Client: My target is a nucleotidyltransferase domain protein from Pyrobaculum: MECREVVPGVLKLMECLKGRLGNFSALLTGSWARGESRGALSDVDVLIFAKPDPKAELCCWGLPYECDLIFVEPEKTRRLLEAGFIALLEGLWHGIWICRDEAASAVESAWRSFLAEHEVVRKGDYWVIRKRGRQPYNLAPG

The starting minibinder is: MEEKEELLELLDEEEREEFLEYVNEIYKDIGGYKESDYMVINIFNAFKAIRSGGNYEYRVFLER

Backbone model:
Amino acid sequence: MECREVVPGVLKLMECLKGRLGNFSALLTGSWARGESRGALSDVDVLIFAKPDPKAELCCWGLPYECDLIFVEPEKTRRLLEAGFIALLEGLWHGIWICRDEAASAVESAWRSFLAEHEVVRKGDYWVIRKRGRQPYNLAPG
Amino acid sequence: MEEKEELLELLDEEEREEFLEYVNEIYKDIGGYKESDYMVINIFNAFKAIRSGGNYEYRVFLER
């Protein structure tokens, strides 16, 4: 598991989570990921690709910012994308990996597959997800 | 007023059962995520679009 300190103090959070979860992948999302953060006043939003742990929020205690942890089991990524789970869409579109284990590659593969099968258009306050037509040679008139 | 109840009124009895099962399965797949009126709306839009078959499209609203 390789980690980067993409936000001040975030590695302390990752070490606490490692003690609870073992290896995992973590993706920074929200305003920090979009470059819209106003520094220390912004919440730190993290997608954790691992089996959920109901007590993981204890790791946010004592940090200089509020943090939100959302768990997604890596194998559920595609179904959640199809269901319009906006936190996952935003995270994979704008997110910055904090820690990477093998789950990150599986998640990125699912994301690339989703984008190959769907046209995704961002329109400010919402996204449009459109199932792509089959193959270029599929020229049925209608 | 709950958005879920309003959305259910747009569905026939068979669709309601399928939608509720879909919502339940989606929420089982997410940990640590708390409610959002828009989450239920987004799931509903996806459900209707995908259930239509063929080529489909739906909107996913940002949460504020």
């Amino acid at each position: 598991m390789e980690c980067r300190e993409v936000v001040p103090g975030v590695l302390k959070l990752m070490e606490c989570l490692k003690g609870r979860l073992g290896n995992f992948s973590a993706l920074l999302t929200g305003s920090w990921a979009r470059g819209e953060s106003r520094g220390a006043l912004s919440d730190v939003d993290v997608l954790i690709f691992a089996k959920p742990d109901p007590k993981a929020e204890l790791c946010c205690w004592g940090l200089p910012y509020e943090c939100d942890l959302i768990f997604v089991e890596p194998e559920k990524t595609r179904r959640l994308l199809e269901a319009g789970f906006i936190a996952l869409l935003e995270g994979l579109w704008h997110g910055i990996w904090i820690c990477r284990d093998e789950a990150a590659s599986a998640v990125e593969s699912a994301w690339r597959s989703f984008l190959a099968e769907h046209e995704v258009v961002r329109k400010g306050d919402y996204w449009v997800i459109r199932k792509r037509g089959r193959q270029p040679y599929n020229l049925a008139p209608g | 007023m709950e958005e879920k109840e309003e959305l259910l009124e747009l569905l026939d009895e068979e669709e309601r059962e399928e939608f509720l099962e879909y919502v339940n399965e989606i929420y089982k797949d997410i940990g640590g995520y708390k409610e959002s009126d828009y989450m239920v709306i987004n799931i509903f839009n996806a459900f209707k679009a995908i259930r239509s078959g063929g080529n489909y499209e739906y909107r996913v609203f940002l949460e504020r």

How does it sit?

Consultant: Every structure and outcome here is a computational prediction, with nothing measured in an assay. The binder's second and third helices lie against the target around Leu80, Ala83 and Phe85, while binder Glu25 and Asp29 form salt bridges nearby. The binder's strand pairs with the target's strand at Trp127 and Ile129.

Client: Does p.Asn42Phe with p.Tyr58Ala and p.Val60Met improve binding, or is it a liability?

Consultant: It's predicted to be a large liability. In the starting binder, Asn42 grazes the target, Tyr58 hydrogen-bonds to the backbone of target Glu82, and Val60 nestles among target Gly84, Ile86, Leu89 and Ile129. The mutant cannot be placed reliably, so a lost ring and a crowded pocket are only possible causes.

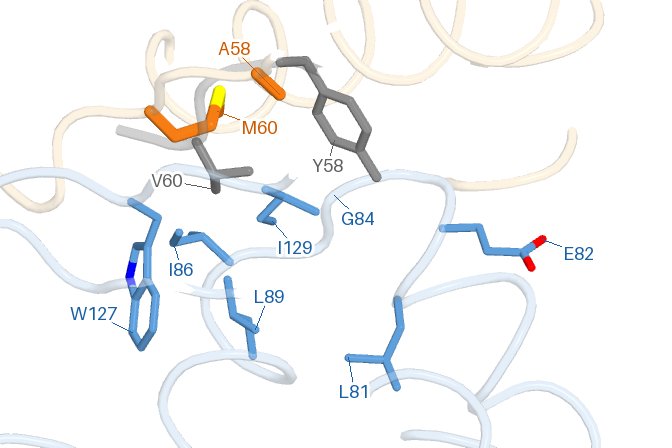
Replacements p.Val60Met and p.Tyr58Ala, with old side chains gray, new ones orange and target residues, including Glu82, Ile86 and Ile129, blue. The close-ups each come from a single predicted structure, whose polar contacts are dashed; the text follows the consensus of the predictions, so the two can differ.

Client: Do p.Arg16Glu and p.Tyr58Phe weaken the interaction?

Consultant: Yes, the predicted interaction weakens. Binder Phe58 keeps the packing and backbone pairing with target Ile129 but has no hydroxyl to bond with target Glu82. That probably matters, although the charge reversal at binder position 16, which makes no lasting target contact, could contribute.

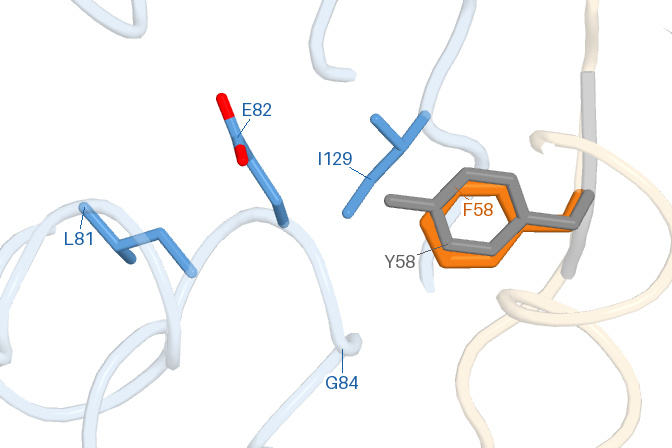
Replacement p.Tyr58Phe beside target Glu82 and Ile129.

Client: Is the effect of p.Met39Trp, p.Ile50His and p.Tyr58Ile on affinity positive, negative, or null?

Consultant: Strongly negative, as modelled. Binder Trp39 still meets target Phe85, and binder His50 gains a hydrogen bond to the backbone of target Glu82. However, binder position 58 loses its own bond there and its packing on target Ile129, while binder Ile26 leaves target Arg79. The histidine apparently cannot compensate.

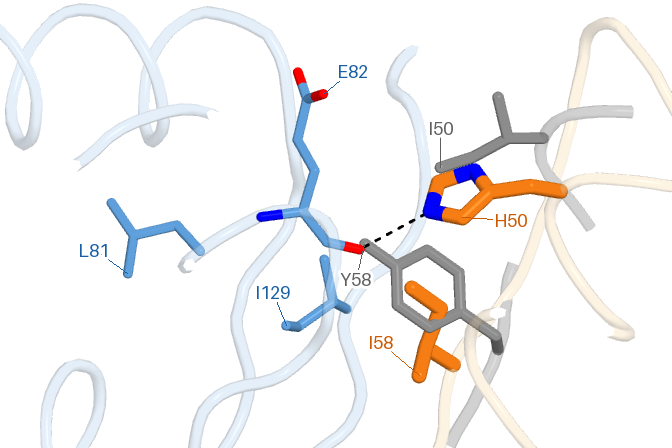
Replacements p.Tyr58Ile and p.Ile50His with target Leu81, Glu82 and Ile129.

Client: Do p.Ile26Leu, p.Ile30Val and p.Glu63Val improve complementarity at the interface?

Consultant: No, predicted binding worsens sharply. In the binder's second helix, Ile26 touches target Arg79, Leu80 and Ala83, whereas leucine reaches only Ala83. Both new valines keep the existing partners. This suggests that branching matters at position 26, though that replacement isn't isolated.

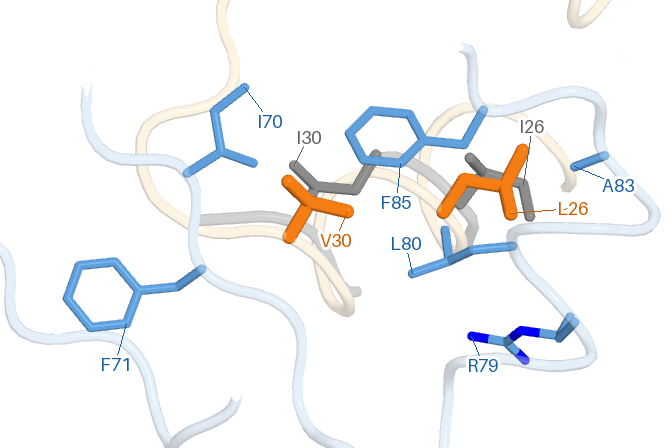
Replacements p.Ile30Val and p.Ile26Leu near target Arg79, Leu80, Ala83 and Phe85.

Client: Are p.Glu25Tyr, p.Ile30Leu and p.Tyr58Leu an improvement or a liability?

Consultant: A large predicted liability, with no dependable bound arrangement. Tyrosine cannot reproduce binder Glu25's salt bridge to target Arg79, and binder Leu58 lacks both ring and hydroxyl. Either loss might hurt, as might reshaping binder Ile30 against target Leu80 and Phe85.

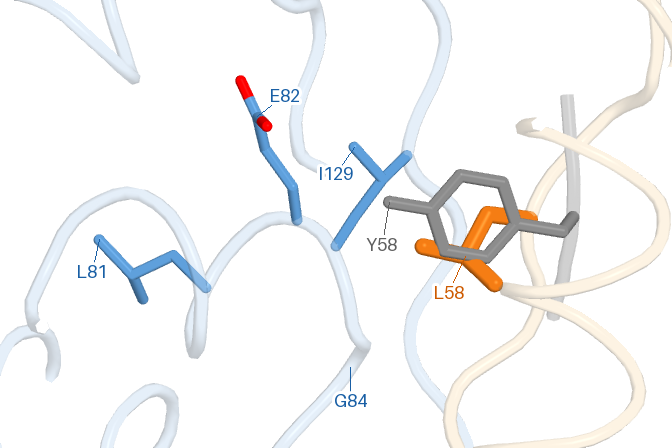
Replacement p.Tyr58Leu with target Glu82, Gly84 and Ile129.

Client: Do p.Gly54Ser and p.Arg59Ala weaken the interaction?

Consultant: No, the computed interaction is essentially unaffected, and the starting design remains the incumbent. Binder loop position 54 skims target Lys131 either way. Binder Ala59 gives up most of arginine's contact with target Tyr126, while binder Arg64 gains a salt bridge to target Asp125. The lost packing may be dispensable, or offset by that bridge.

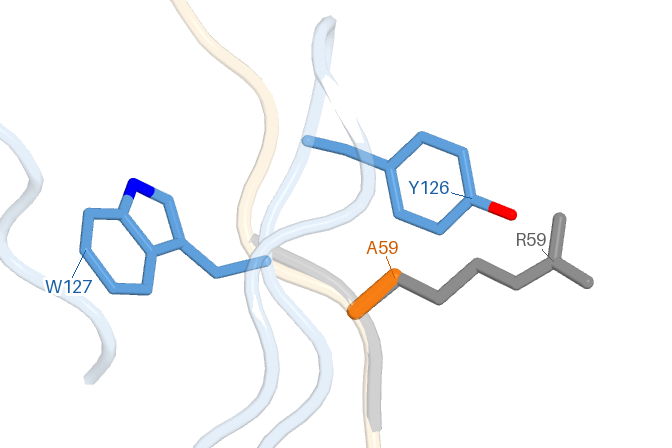
Replacement p.Arg59Ala beside target Tyr126 and Trp127.

Client: Is the effect of p.Met39Leu, p.Glu57Asp and p.Phe61Tyr positive, negative, or null?

Consultant: Positive for predicted affinity, so this mutant becomes the incumbent. Binder Leu39 still rests on target Phe85, and binder Tyr61 on target Tyr126. The shorter binder Asp57 stays against target Val128 and Arg130, though without the salt bridge.

Elsewhere, binder Gly53 gains a backbone hydrogen bond to target Arg134, binder Tyr56 trades target Lys131 for Tyr137, and binder Arg64 bridges to target Asp125. The loops may settle more favorably, but no single replacement can take the credit.

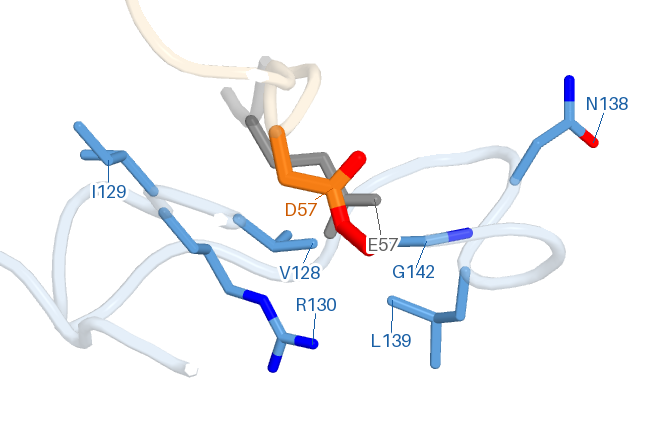
Replacement p.Glu57Asp near target Val128 and Arg130.

Client: Do p.Arg16Gln, p.Asn24Asp and p.Arg51Lys improve the new incumbent's fit?

Consultant: No, modelled binding is much worse. None of these positions holds a lasting target contact before or after. Binder Tyr38 picks up target Phe85 and binder Arg64 loses its bridge, but the contacts don't explain so large a decline.

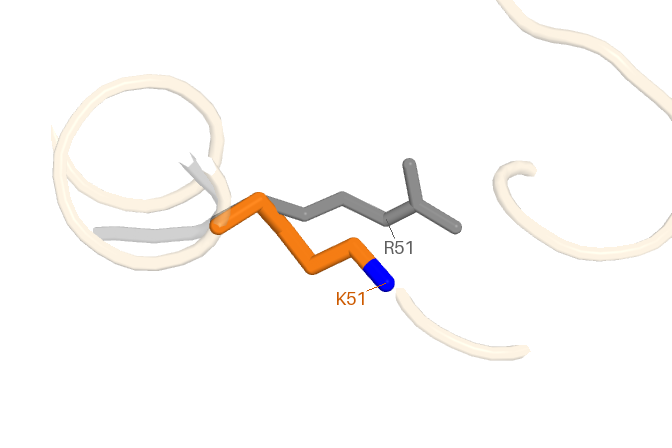
Replacement p.Arg51Lys, with no target residue near enough to draw.

Client: Do p.Tyr22Phe and p.Tyr61Ala help binding, or are they a liability?

Consultant: They're expected to be a serious liability. Binder Phe22 still meets target Ala83, but binder Ala61 only brushes target Tyr126, where the ring packs in the incumbent. Binder Asp57 regains its salt bridge as Arg64 loses its own. Lost aromatic packing seems the likeliest cause, though position 22's hydroxyl could also matter.

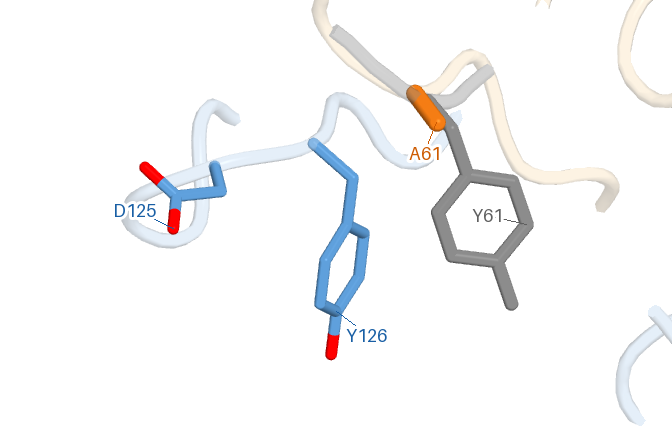
Replacement p.Tyr61Ala beside target Asp125 and Tyr126.

Client: Do p.Tyr27His, p.Ser36Thr and p.Glu63Asp loosen the interaction?

Consultant: Yes, it's predicted to weaken. Binder Glu63 lies against target Ile86, which the shorter aspartate scarcely reaches. Length may help there, although binder positions 27 and 36, without persistent target contacts, could act through the fold.

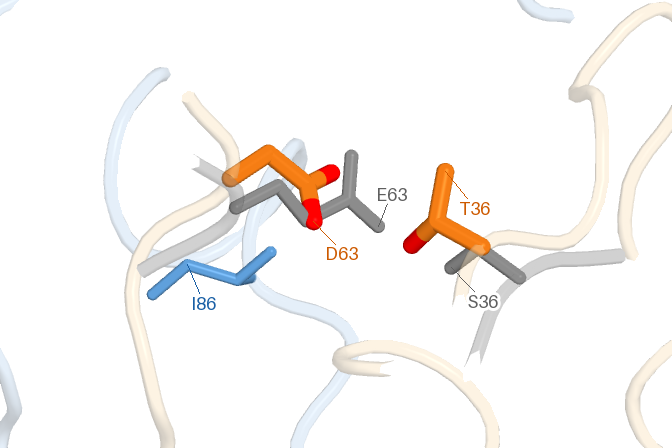
Replacements p.Glu63Asp and p.Ser36Thr with target Ile86.

Client: Are p.Asp29Asn, p.Gly53Ala and p.Arg59Asp positive, negative, or null for affinity?

Consultant: Strongly negative in the prediction, which yields no trustworthy placement. Binder Asp29 pairs with target Lys76 and Arg79, and neutral asparagine cannot make those salt bridges. Alanine might also strain the binder loop near target Arg134, and aspartate might suit target Tyr126 poorly.

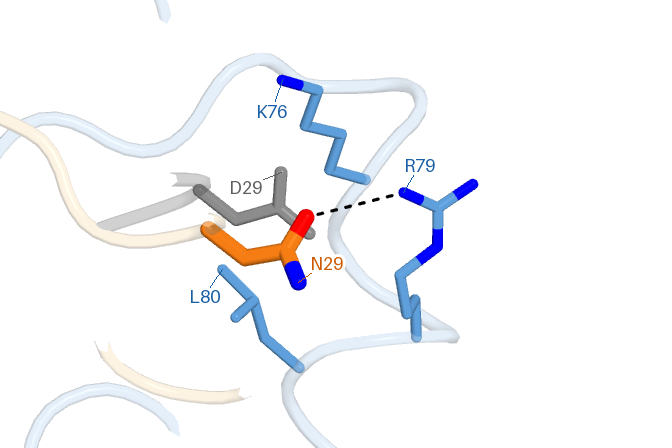
Replacement p.Asp29Asn among target Lys76, Arg79 and Leu80.

Client: Do p.Ile30Met, p.Tyr58Phe and p.Glu63Arg improve complementarity?

Consultant: No, computed binding worsens. Binder Met30 keeps target Phe85 but loses Leu80, binder Phe58 loses the bond to target Glu82, and binder Arg63 leaves target Ile86. Binder Ile26, Tyr56 and Arg64 shed contacts too, so the cost may be shared.

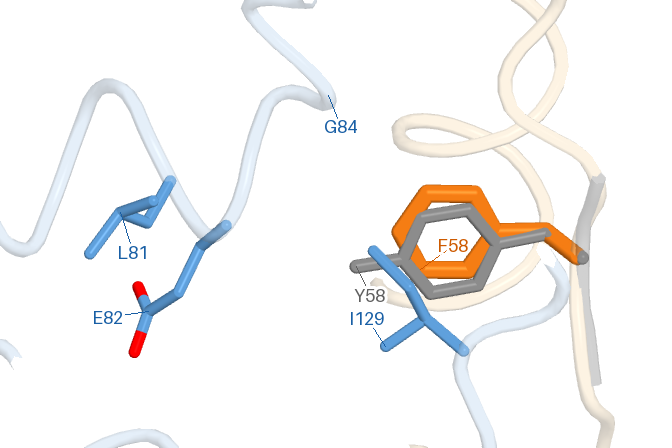
Replacement p.Tyr58Phe with target Leu81, Glu82, Gly84 and Ile129.

Client: Is combining p.Ile26Val, p.Leu39Phe and p.Gly54Arg a benefit or a liability?

Consultant: A large predicted liability. It shortens binder Ile26, which lies over target Arg79, Leu80 and Ala83, adds bulk by target Phe85, and puts a positive charge near target Lys131 and Arg134. Any of these could hurt, but the mutant's placement is too uncertain to tell.

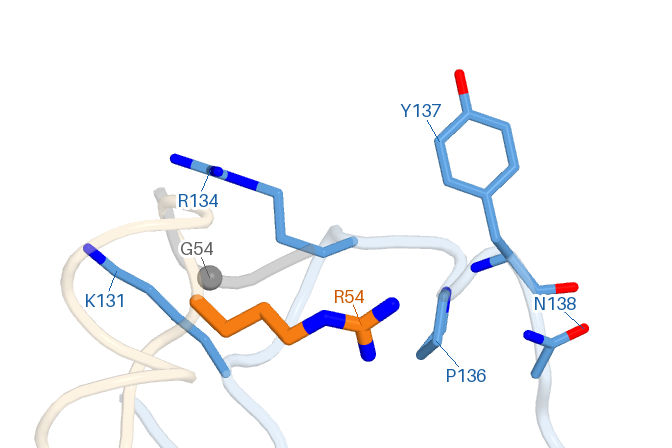
Replacement p.Gly54Arg, overlaid on the incumbent's pose, near target Lys131, Arg134 and Tyr137.

Client: Do p.Tyr58Trp and p.Arg59His weaken the interaction?

Consultant: Yes, the modelled interaction is weaker. Binder Trp58 keeps target Ile129 and adds His118, while binder His59 keeps target Tyr126 and adds Val128. Yet the hydrogen bond to target Glu82 disappears, as does binder Arg64's bridge. Extra packing seems a poor substitute for a well-placed hydroxyl.

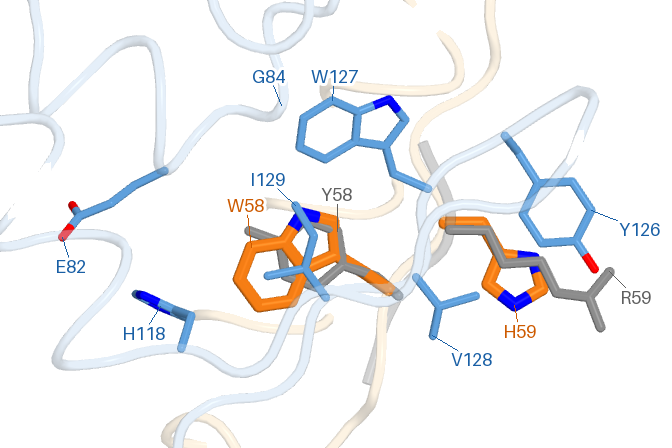
Replacements p.Tyr58Trp and p.Arg59His with target Glu82, His118, Tyr126, Val128 and Ile129.

Client: Is the effect of p.Glu3Met and p.Ala49His positive, negative, or null?

Consultant: Positive for predicted affinity, and both pass into the incumbent. Position 3, in the binder's first helix, has no lasting target contact either way. In its third helix, His49 just grazes target Lys131, where alanine has no stable contact. That is too little to explain the gain.

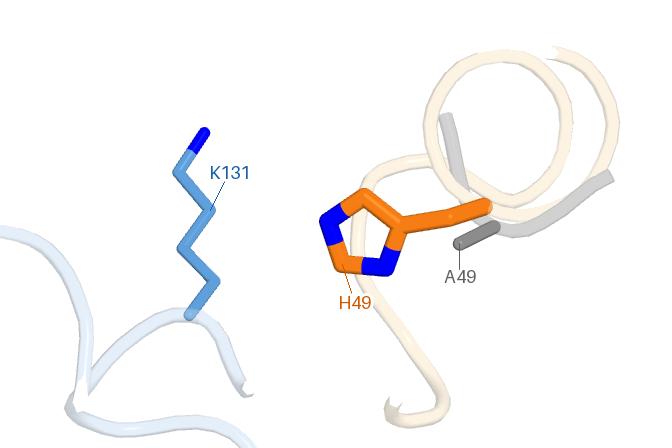
Replacement p.Ala49His near target Lys131.

Client: Do p.Arg16Gln and p.Arg51Lys improve the fit to the target?

Consultant: No, predicted binding is far worse. Neither position steadily engages the target, yet the binder shifts and its Tyr33 loses target Ala87. One or both arginines may support the binder's own shape, but the contacts don't establish that.

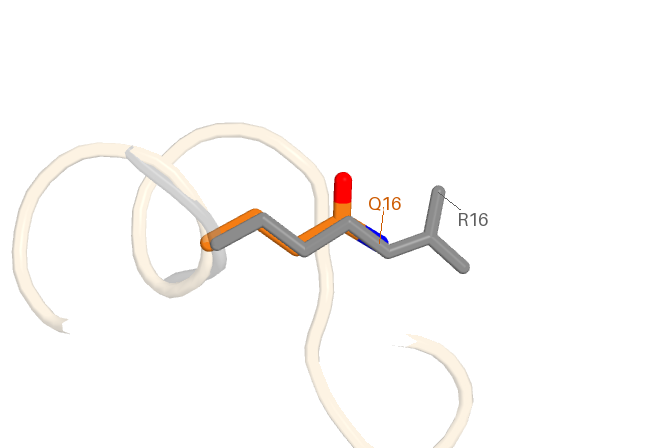
Replacement p.Arg16Gln, with no target residue close enough to show.

Client: Which design comes out best overall?

Consultant: The one carrying p.Glu3Met, p.Met39Leu, p.Ala49His, p.Glu57Asp and p.Phe61Tyr. It has a confidently modelled interface and is predicted to bind far better than the start: MEMKEELLELLDEEEREEFLEYVNEIYKDIGGYKESDYLVINIFNAFKHIRSGGNYDYRVYLER

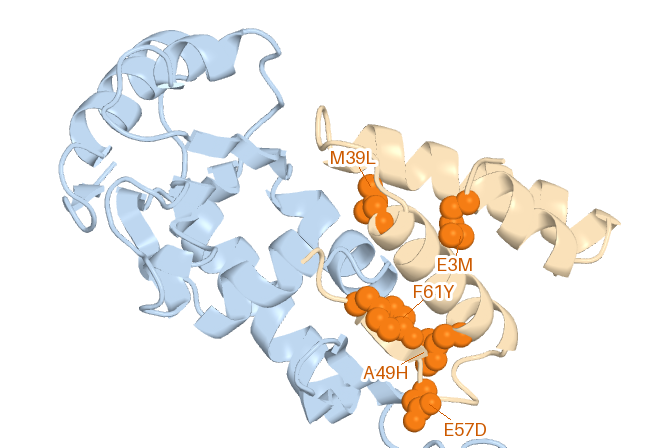
The final complex, with the target pale blue, the binder pale orange and side chains that differ from the start as orange spheres.

Client: So what does this target want from a binder?

Consultant: The predictions favor a binder strand paired with the target's strand and carrying tyrosine at 58, its ring on target Ile129 and its hydroxyl at the backbone of target Glu82. Every mutant replacing it fares worse, though always alongside other replacements. They also favor compact Val60 in the target's hydrophobic pocket, an aromatic at 61 against target Tyr126, and Glu63 reaching target Ile86. Binder position 59 appears to tolerate alanine.

On the binder's helices, they favor isoleucines at 26 and 30 over target Leu80, an aliphatic side chain such as leucine at 39 on target Phe85, and acidic Asp29 facing target Lys76 and Arg79.

They argue against trimming the strand's rings, neutralizing that aspartate, or treating similar hydrophobic side chains as interchangeable. They also discourage replacing binder Arg16 and Arg51 together, even though neither holds onto the target.